# Side-chain changes in a nanobody directed at a ParB/Sulfiredoxin domain protein

The target is a ParB/Sulfiredoxin domain-containing protein from Rhodospirillales.

Target sequence: MGIRLEERDLLDVAVEHGLKDYPFWAGAERRITDADIDRALAEERLIAPDDNRDPNTPMSAEEHAARVAWLVRHGDFRRMNLVFRNGRLCDGNHRFAACLYAGIERIRCVFMETDTVQAAAAA

Starting nanobody, numbered sequentially along the chain: QVQLVESGGGLVQAGGSLRLSCAASGSTFSDSKVGWYRQAPGKQRELVATIRGVPITHYADSVKGRFTISRDNAKNTVYLQMNSLKPEDTAVYYCRHFPEPNPLGPSYWGQGTQVTVSS

The two are predicted to dock like this:
């Protein structure tokens, strides 16, 4: 497995990976918006990242926005990572949303590439 | 054509105050996101504060409690009130406007205004 660590311009890395909006979480009824995050912050509805919920109950869009709001309020953007595996954002979707909302320009990225049969076959 | 003009920078003694202004032409701020950023010599530009909506504000930890961002839509202007200034606040301060709701849409920068805080 190949691993690269880079500090990247947020908009550049988003374009390079086909990220065009806030993430859409499976099981949520809709994509979150800036307004959802605004409401969560204004109402002090903050859900910490380590808040373990019943895994059989998907988070709503508003609950996802509340987790993003927690990161905006309490997160340390200098220590956050986005993790891309084989060209897809696989960890850090709430962190990505928090960076977009806050207007962060640069973020640490971890790029993970697995060895594949296709790559070995092409050799 | 969108233009943002910052003003209000200058030289101030530590513990003093300044108010920066960012006036827009060719677009309106309304409820859209506007941010203040700063860049000290030899450092990367960093977020200072943002304002959006009615209003929802966000501040970098280093300025929280000392700086206040505000907006006057009648004047199409955003302000940064900076109190209890420290030498570490010395930087060029930039205004940035995000006119579109899409968080990955275009943004526009002003030319910057110098703030120098002497000890």
């Amino acid at each position: 497995m190949g691993i690269r660590l880079e500090e990247r311009d947020l908009l550049d890395v988003a374009v390079e990976h086909g990220l065009k909006d806030y993430p859409f979480w499976a099981g949520a009824e809709r994509r979150i918006t800036d307004a959802d995050i605004d409401r969560a912050l204004a109402e002090e509805r903050l859900i910490a990242p380590d808040d373990n919920r019943d895994p059989n109950t998907p988070m709503s869009a508003e609950e996802h926005a509340a987790r993003v709001a927690w990161l905006v309020r309490h997160g340390d953007f200098r220590r956050m990572n986005l993790v891309f595996r084989n060209g897809r954002l696989c960890d850090g979707n709430h962190r990505f949303a928090a960076c977009l909302y806050a207007g962060i320009e640069r973020i640490r990225c971890v790029f993970m590439e697995t060895d594949t049969v296709q790559a070995a076959a092409a050799a | 054509q969108v233009q943002l003009v910052e003003s209000g920078g200058g030289l101030v003694q530590a513990g003093g105050s300044l108010r920066l202004s960012c006036a827009a032409s060719g677009s309106t701020f309304s409820d859209s996101k506007v941010g203040w950023y700063r860049q000290a010599p030899g450092k990367q530009r960093e977020l200072v504060a943002t304002i959006r909506g009615v209003p929802i504000t966000h501040y970098a930890d280093s300025v929280k409690g000392r700086f206040t961002i505000s907006r006057d839509n009648a004047k199409n202007t955003v302000y940064l009130q900076m109190n209890s200034l420290k030498p570490e606040d010395t930087a060029v301060y930039y205004c940035r406007h995000f006119p579109e709701p899409n968080p990955l849409g275009p943004s526009y920068w002003g030319q910057g205004t110098q703030v120098t805080v002497s000890s």

All structures and binding outcomes here come from computation, and none has been measured.

## Step 1: N102R + L104G

The N102R + L104G variant is predicted to bind far more weakly than the starting design, which remains the reference. In the binder's CDR3, N102 only grazes target K20 and D21, whereas L104 rests against target A14, K20, D21 and L100. The variant cannot be placed reliably on the target. Losing the leucine's packing is a plausible cause, but the two changes cannot be separated.

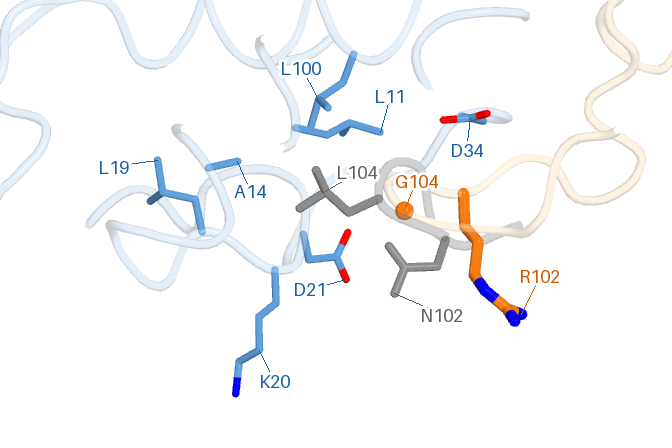
N102R + L104G near target A14, K20, D21 and L100, with old side chains in gray, new ones in orange and target residues in blue. These views use one predicted model apiece and draw its polar contacts as dashes; the text goes by what most predictions agree on, which may be fewer bonds.

## Step 2: R96T

R96T is expected to weaken binding greatly. Binder R96, in CDR3, makes only marginal contact with target L11, G103 and E105, yet threonine leaves the binding mode uncertain. These contacts do not explain so large a loss; the arginine may help support the loop.

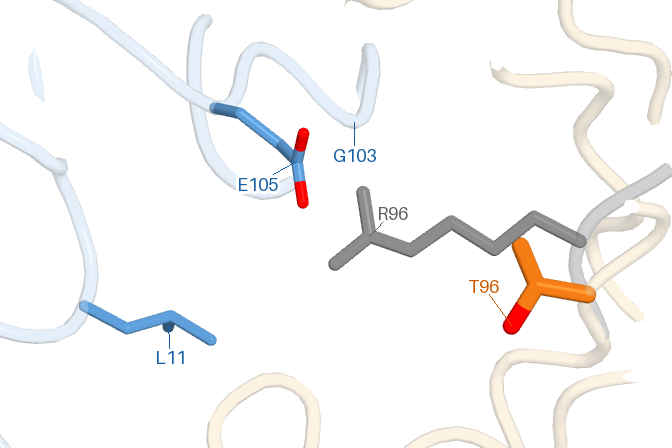
R96T beside target L11, G103 and E105.

## Step 3: K33F

When modeled, K33F appears to enhance binding. In CDR1, binder K33 hydrogen-bonds to the backbone of target L100 and Y101, while phenylalanine instead lies against target A102 and G103. These small residues probably offer a surface that suits a flat, nonpolar ring. Elsewhere, binder Q44 gains a hydrogen bond and packing with target R106, and binder R52 gains a hydrogen bond to the backbone of target Y101 while losing packing against target D34. The K33F variant becomes the reference.

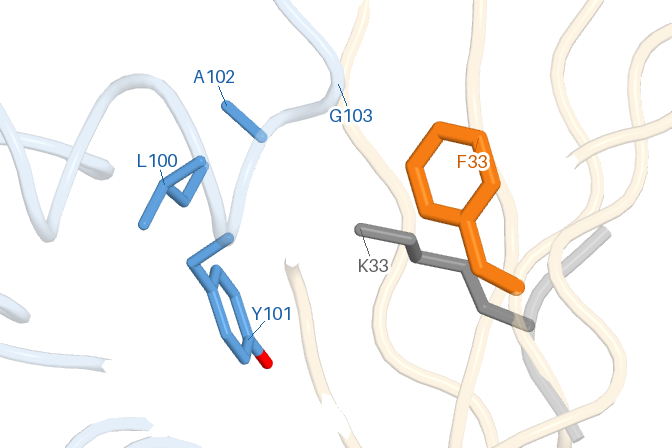
K33F with target L100, Y101, A102 and G103.

## Step 4: R52W

The prediction for R52W is a large loss of affinity. Binder R52, in CDR2, forms a salt bridge with target D34, and both leans on target Y101 and hydrogen-bonds to its backbone. With tryptophan, no dependable complex emerges. A bulky neutral ring cannot supply the salt bridge, which may account for the loss.

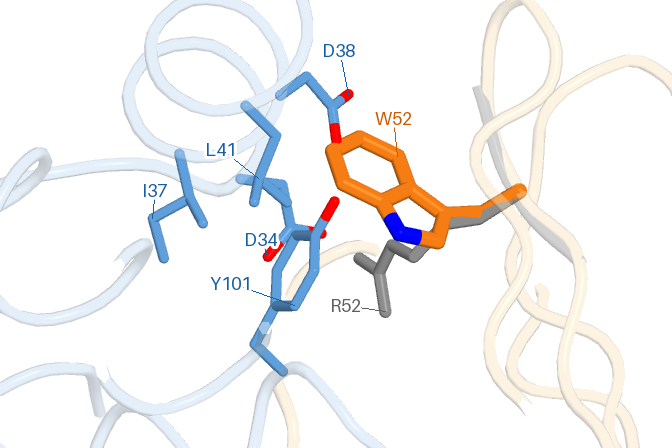
R52W overlaid on the reference pose, near target D34, D38 and Y101.

## Step 5: L104N

Modeled with the target, the L104N variant seems a much weaker binder. The binder's leucine contacts target A14, K20, D21 and L100, whereas the asparagine variant has no clear docking position. Asparagine is similar in size but polar, suggesting that this patch prefers a hydrophobic partner.

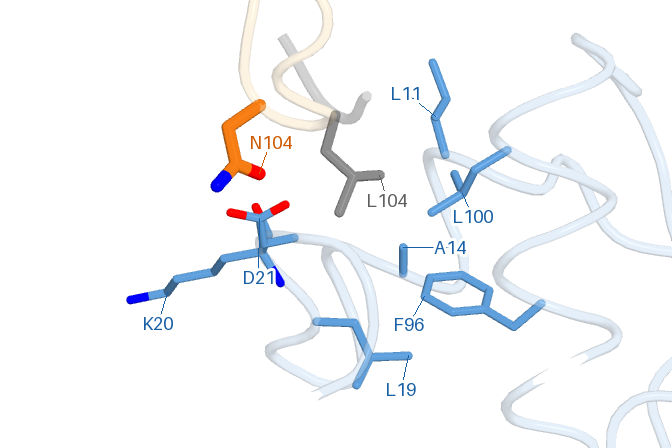
L104N overlaid on the reference pose, among target A14, K20, D21 and L100.

## Step 6: N102G + L104I

The N102G + L104I variant is predicted to be a stronger binder than the reference. Binder position 102 stays peripheral, brushing target D34 instead of K20 and D21. Binder I104 keeps the leucine's packing against target K20, D21 and L100, though not A14, and binder Q44 loses its contacts with target R106.

The contacts alone do not explain the gain. Isoleucine preserves hydrophobic character and glycine may let the loop settle differently, but neither can be credited separately. Both join K33F in the reference.

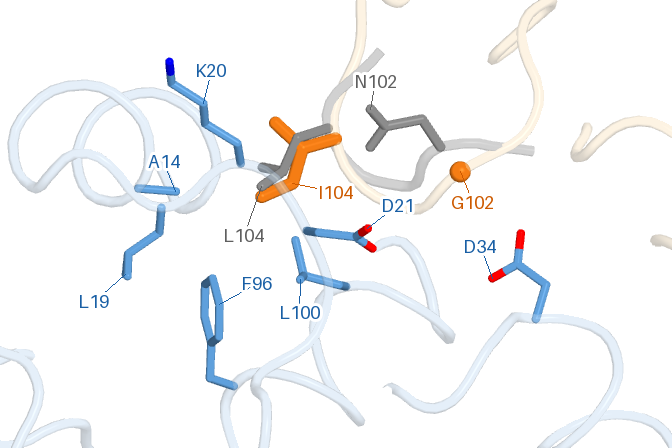
N102G + L104I with target A14, K20, D21, D34 and L100.

## Step 7: R52Q

R52Q is expected to weaken binding sharply. The binder's arginine engages target D34 and Y101, but with glutamine the arrangement of the complex is uncertain. Glutamine can donate hydrogen bonds yet carries no charge, so polarity alone seems insufficient here.

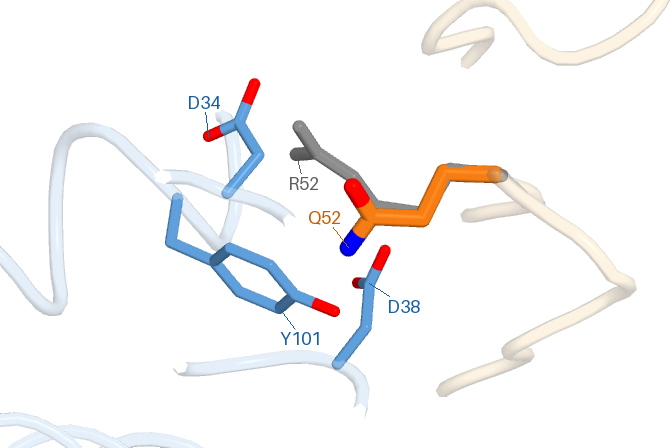
R52Q overlaid on the reference pose, beside target D34, D38 and Y101.

## Step 8: I56Y

In the model, I56Y appears to impair binding severely. Binder I56, in CDR2, sits against D38 on a target helix, and the tyrosine variant finds no convincing placement. The larger ring may not fit where the compact isoleucine does.

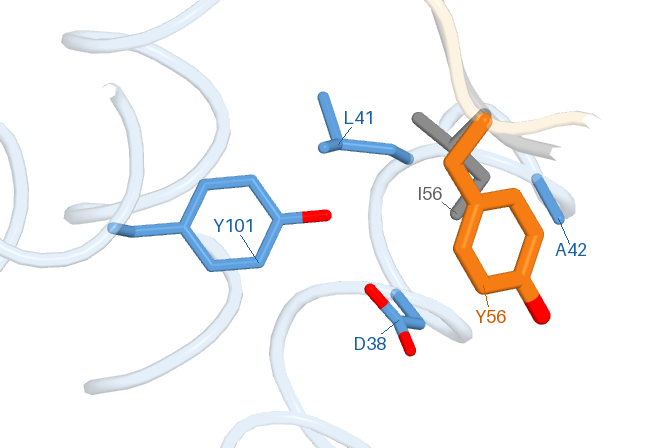
I56Y overlaid on the reference pose, near target D38, L41, A42 and Y101.

## Step 9: P103W

P103W is computed to be strongly affinity-reducing. Binder P103, in CDR3, nestles against target D21, Y22 and L100. Tryptophan retains only the L100 contact, and neighboring binder I104 loses its packing against target D21 and L100. The large ring thus seems to disturb the seating of the loop beyond its own position.

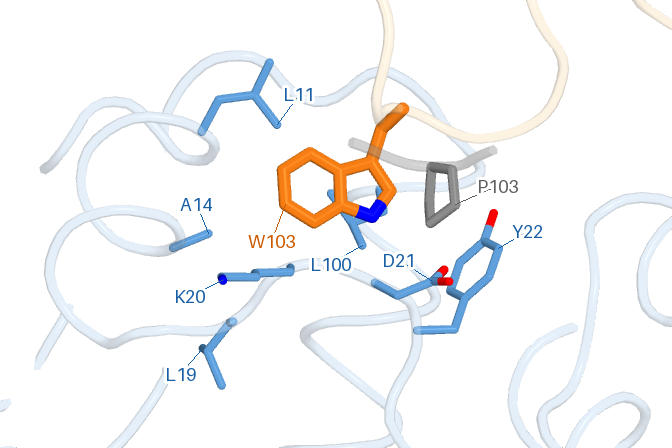
P103W with target D21, Y22 and L100.

## Step 10: P103M

In its modeled complex, the P103M variant is seemingly a weaker binder. Methionine keeps the proline's contact with target L100 and reaches Y101, but gives up D21 and Y22. Binder R52 gains a salt bridge with target D38, and the backbone of binder G102 gains a hydrogen bond to target D34. These additions apparently fail to make up for the proline's fit against the target loop.

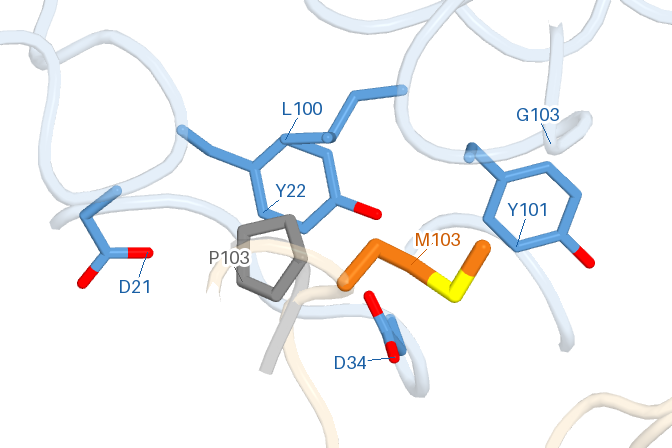
P103M among target D21, Y22, D34, L100 and Y101.

## Step 11: P103A

The P103A variant is predicted to bind far more weakly than the reference. Where proline meets target D21, Y22 and L100, alanine yields no trustworthy complex. Since small, flexible and bulky replacements all fall short, the proline's ring shape and backbone constraint probably matter more than size alone.

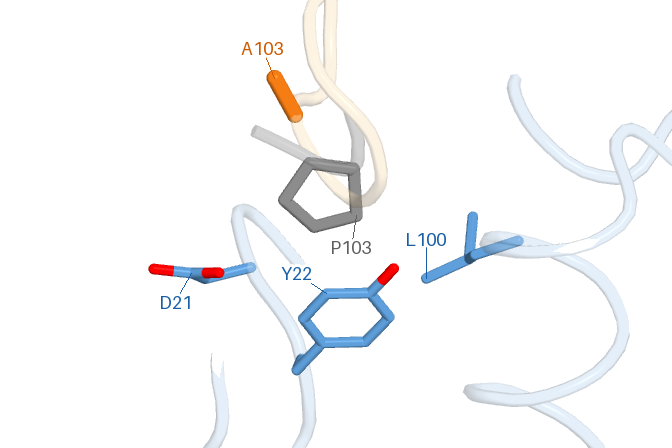
P103A overlaid on the reference pose, facing target D21, Y22 and L100.

## Step 12: H58K

H58K is expected to weaken binding greatly. In the reference, binder H58 of CDR2 only skims target V72 and F77, and with lysine the binder's position becomes unclear. A charged side chain may be poorly accommodated beside these nonpolar residues.

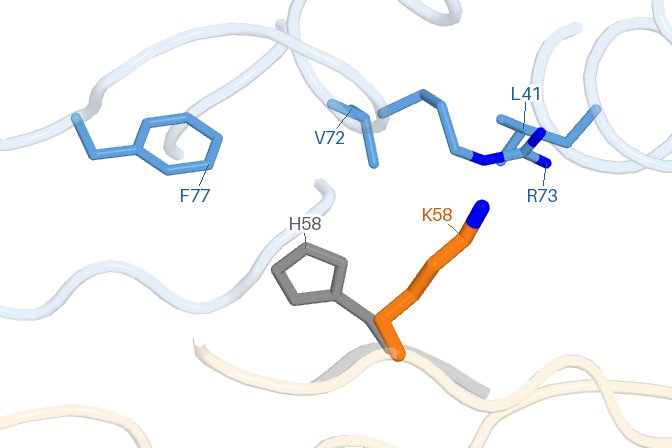
H58K overlaid on the reference pose, near target L41, V72, R73 and F77.

## Step 13: R52H

As modeled, R52H appears to impair binding severely. The arginine's interactions with target D34 and Y101 give way to an ill-defined complex. Histidine is shorter and mostly neutral. Together with the tryptophan and glutamine results, this suggests that the site needs both reach and positive charge.

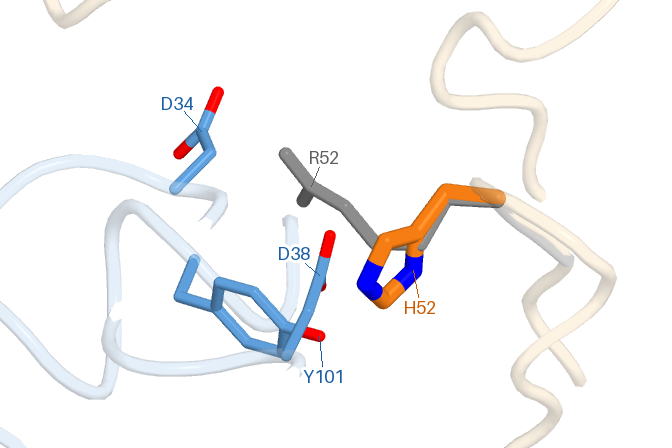
R52H overlaid on the reference pose, with target D34, D38 and Y101.

## Step 14: H58I

The prediction for H58I is a gain in affinity. The histidine's faint contact with target V72 and F77 is replaced by isoleucine packing against target V72, Y101 and A102. A preference for nonpolar side chains on this patch would explain both this result and that of lysine. H58I is carried into the reference.

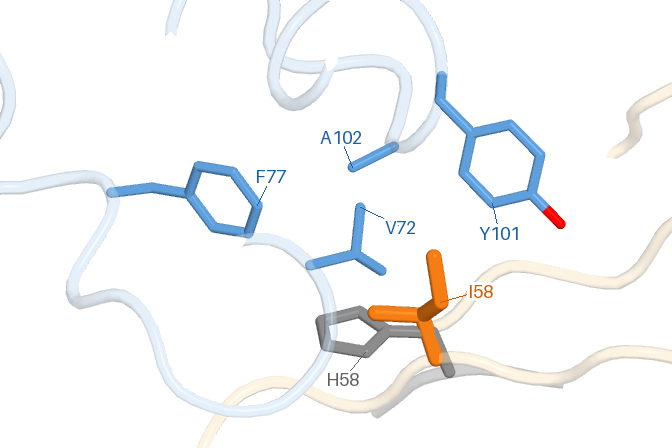
H58I with target V72, F77, Y101 and A102.

## Step 15: G102E

Modeled with the target, the G102E variant seems a much weaker binder. Binder G102 lies just within reach of target D34, while glutamate grazes target D21, and binder P103 loses its packing against target L100. A long side chain here may displace the loop, and a negative charge near these aspartates could add to the cost.

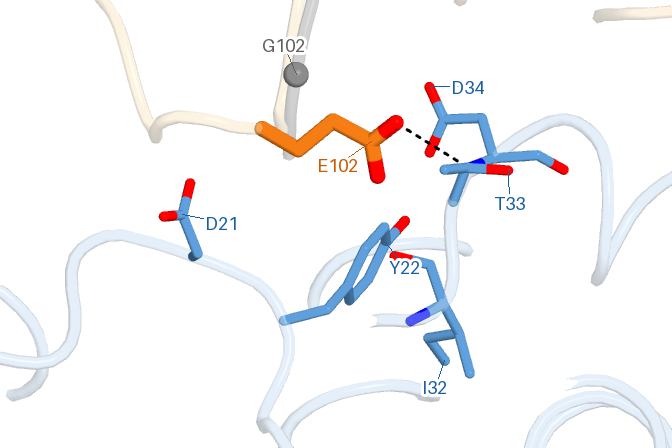
G102E near target D21, Y22 and D34.

## The design with K33F + H58I + N102G + L104I

The best design overall carries K33F + H58I + N102G + L104I. It is predicted to bind far better than the starting nanobody, and its interface is modeled with confidence.

Final sequence: QVQLVESGGGLVQAGGSLRLSCAASGSTFSDSFVGWYRQAPGKQRELVATIRGVPITIYADSVKGRFTISRDNAKNTVYLQMNSLKPEDTAVYYCRHFPEPGPIGPSYWGQGTQVTVSS

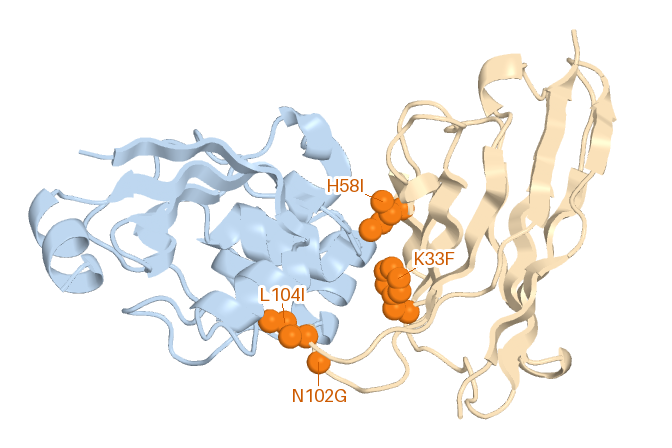
The whole final complex, with the target in pale blue, the binder in pale orange and the side chains that differ from the start as orange spheres.

## What this target wants from a binder

The predictions favor closely fitting nonpolar side chains around target residues 100 to 103. Binder F33 lays a ring on target A102 and G103, and binder I58 covers target V72, Y101 and A102. In CDR3, they favor proline at 103 against target D21, Y22 and L100, and a branched hydrophobic residue at 104 against target L11, K20, D21 and L100. The best pairing tried is isoleucine at 104 with glycine at 102.

They also favor arginine at binder position 52, bridging target D34 and Y101, and the compact binder I56 against target D38, L41 and A42. Binder R96 seems worth keeping despite its sparse contacts. In the final model, binder Y37 hydrogen-bonds to the backbone of target G103, binder Q44 meets target E7, binder F98 meets target L11, and binder R45 and W109 engage target E105, although these positions are untested.

The predictions disfavor tryptophan, glutamine or histidine at binder position 52, tyrosine at 56, lysine at 58, threonine at 96, glutamate at 102, every replacement tried for proline at 103, and polar asparagine at 104.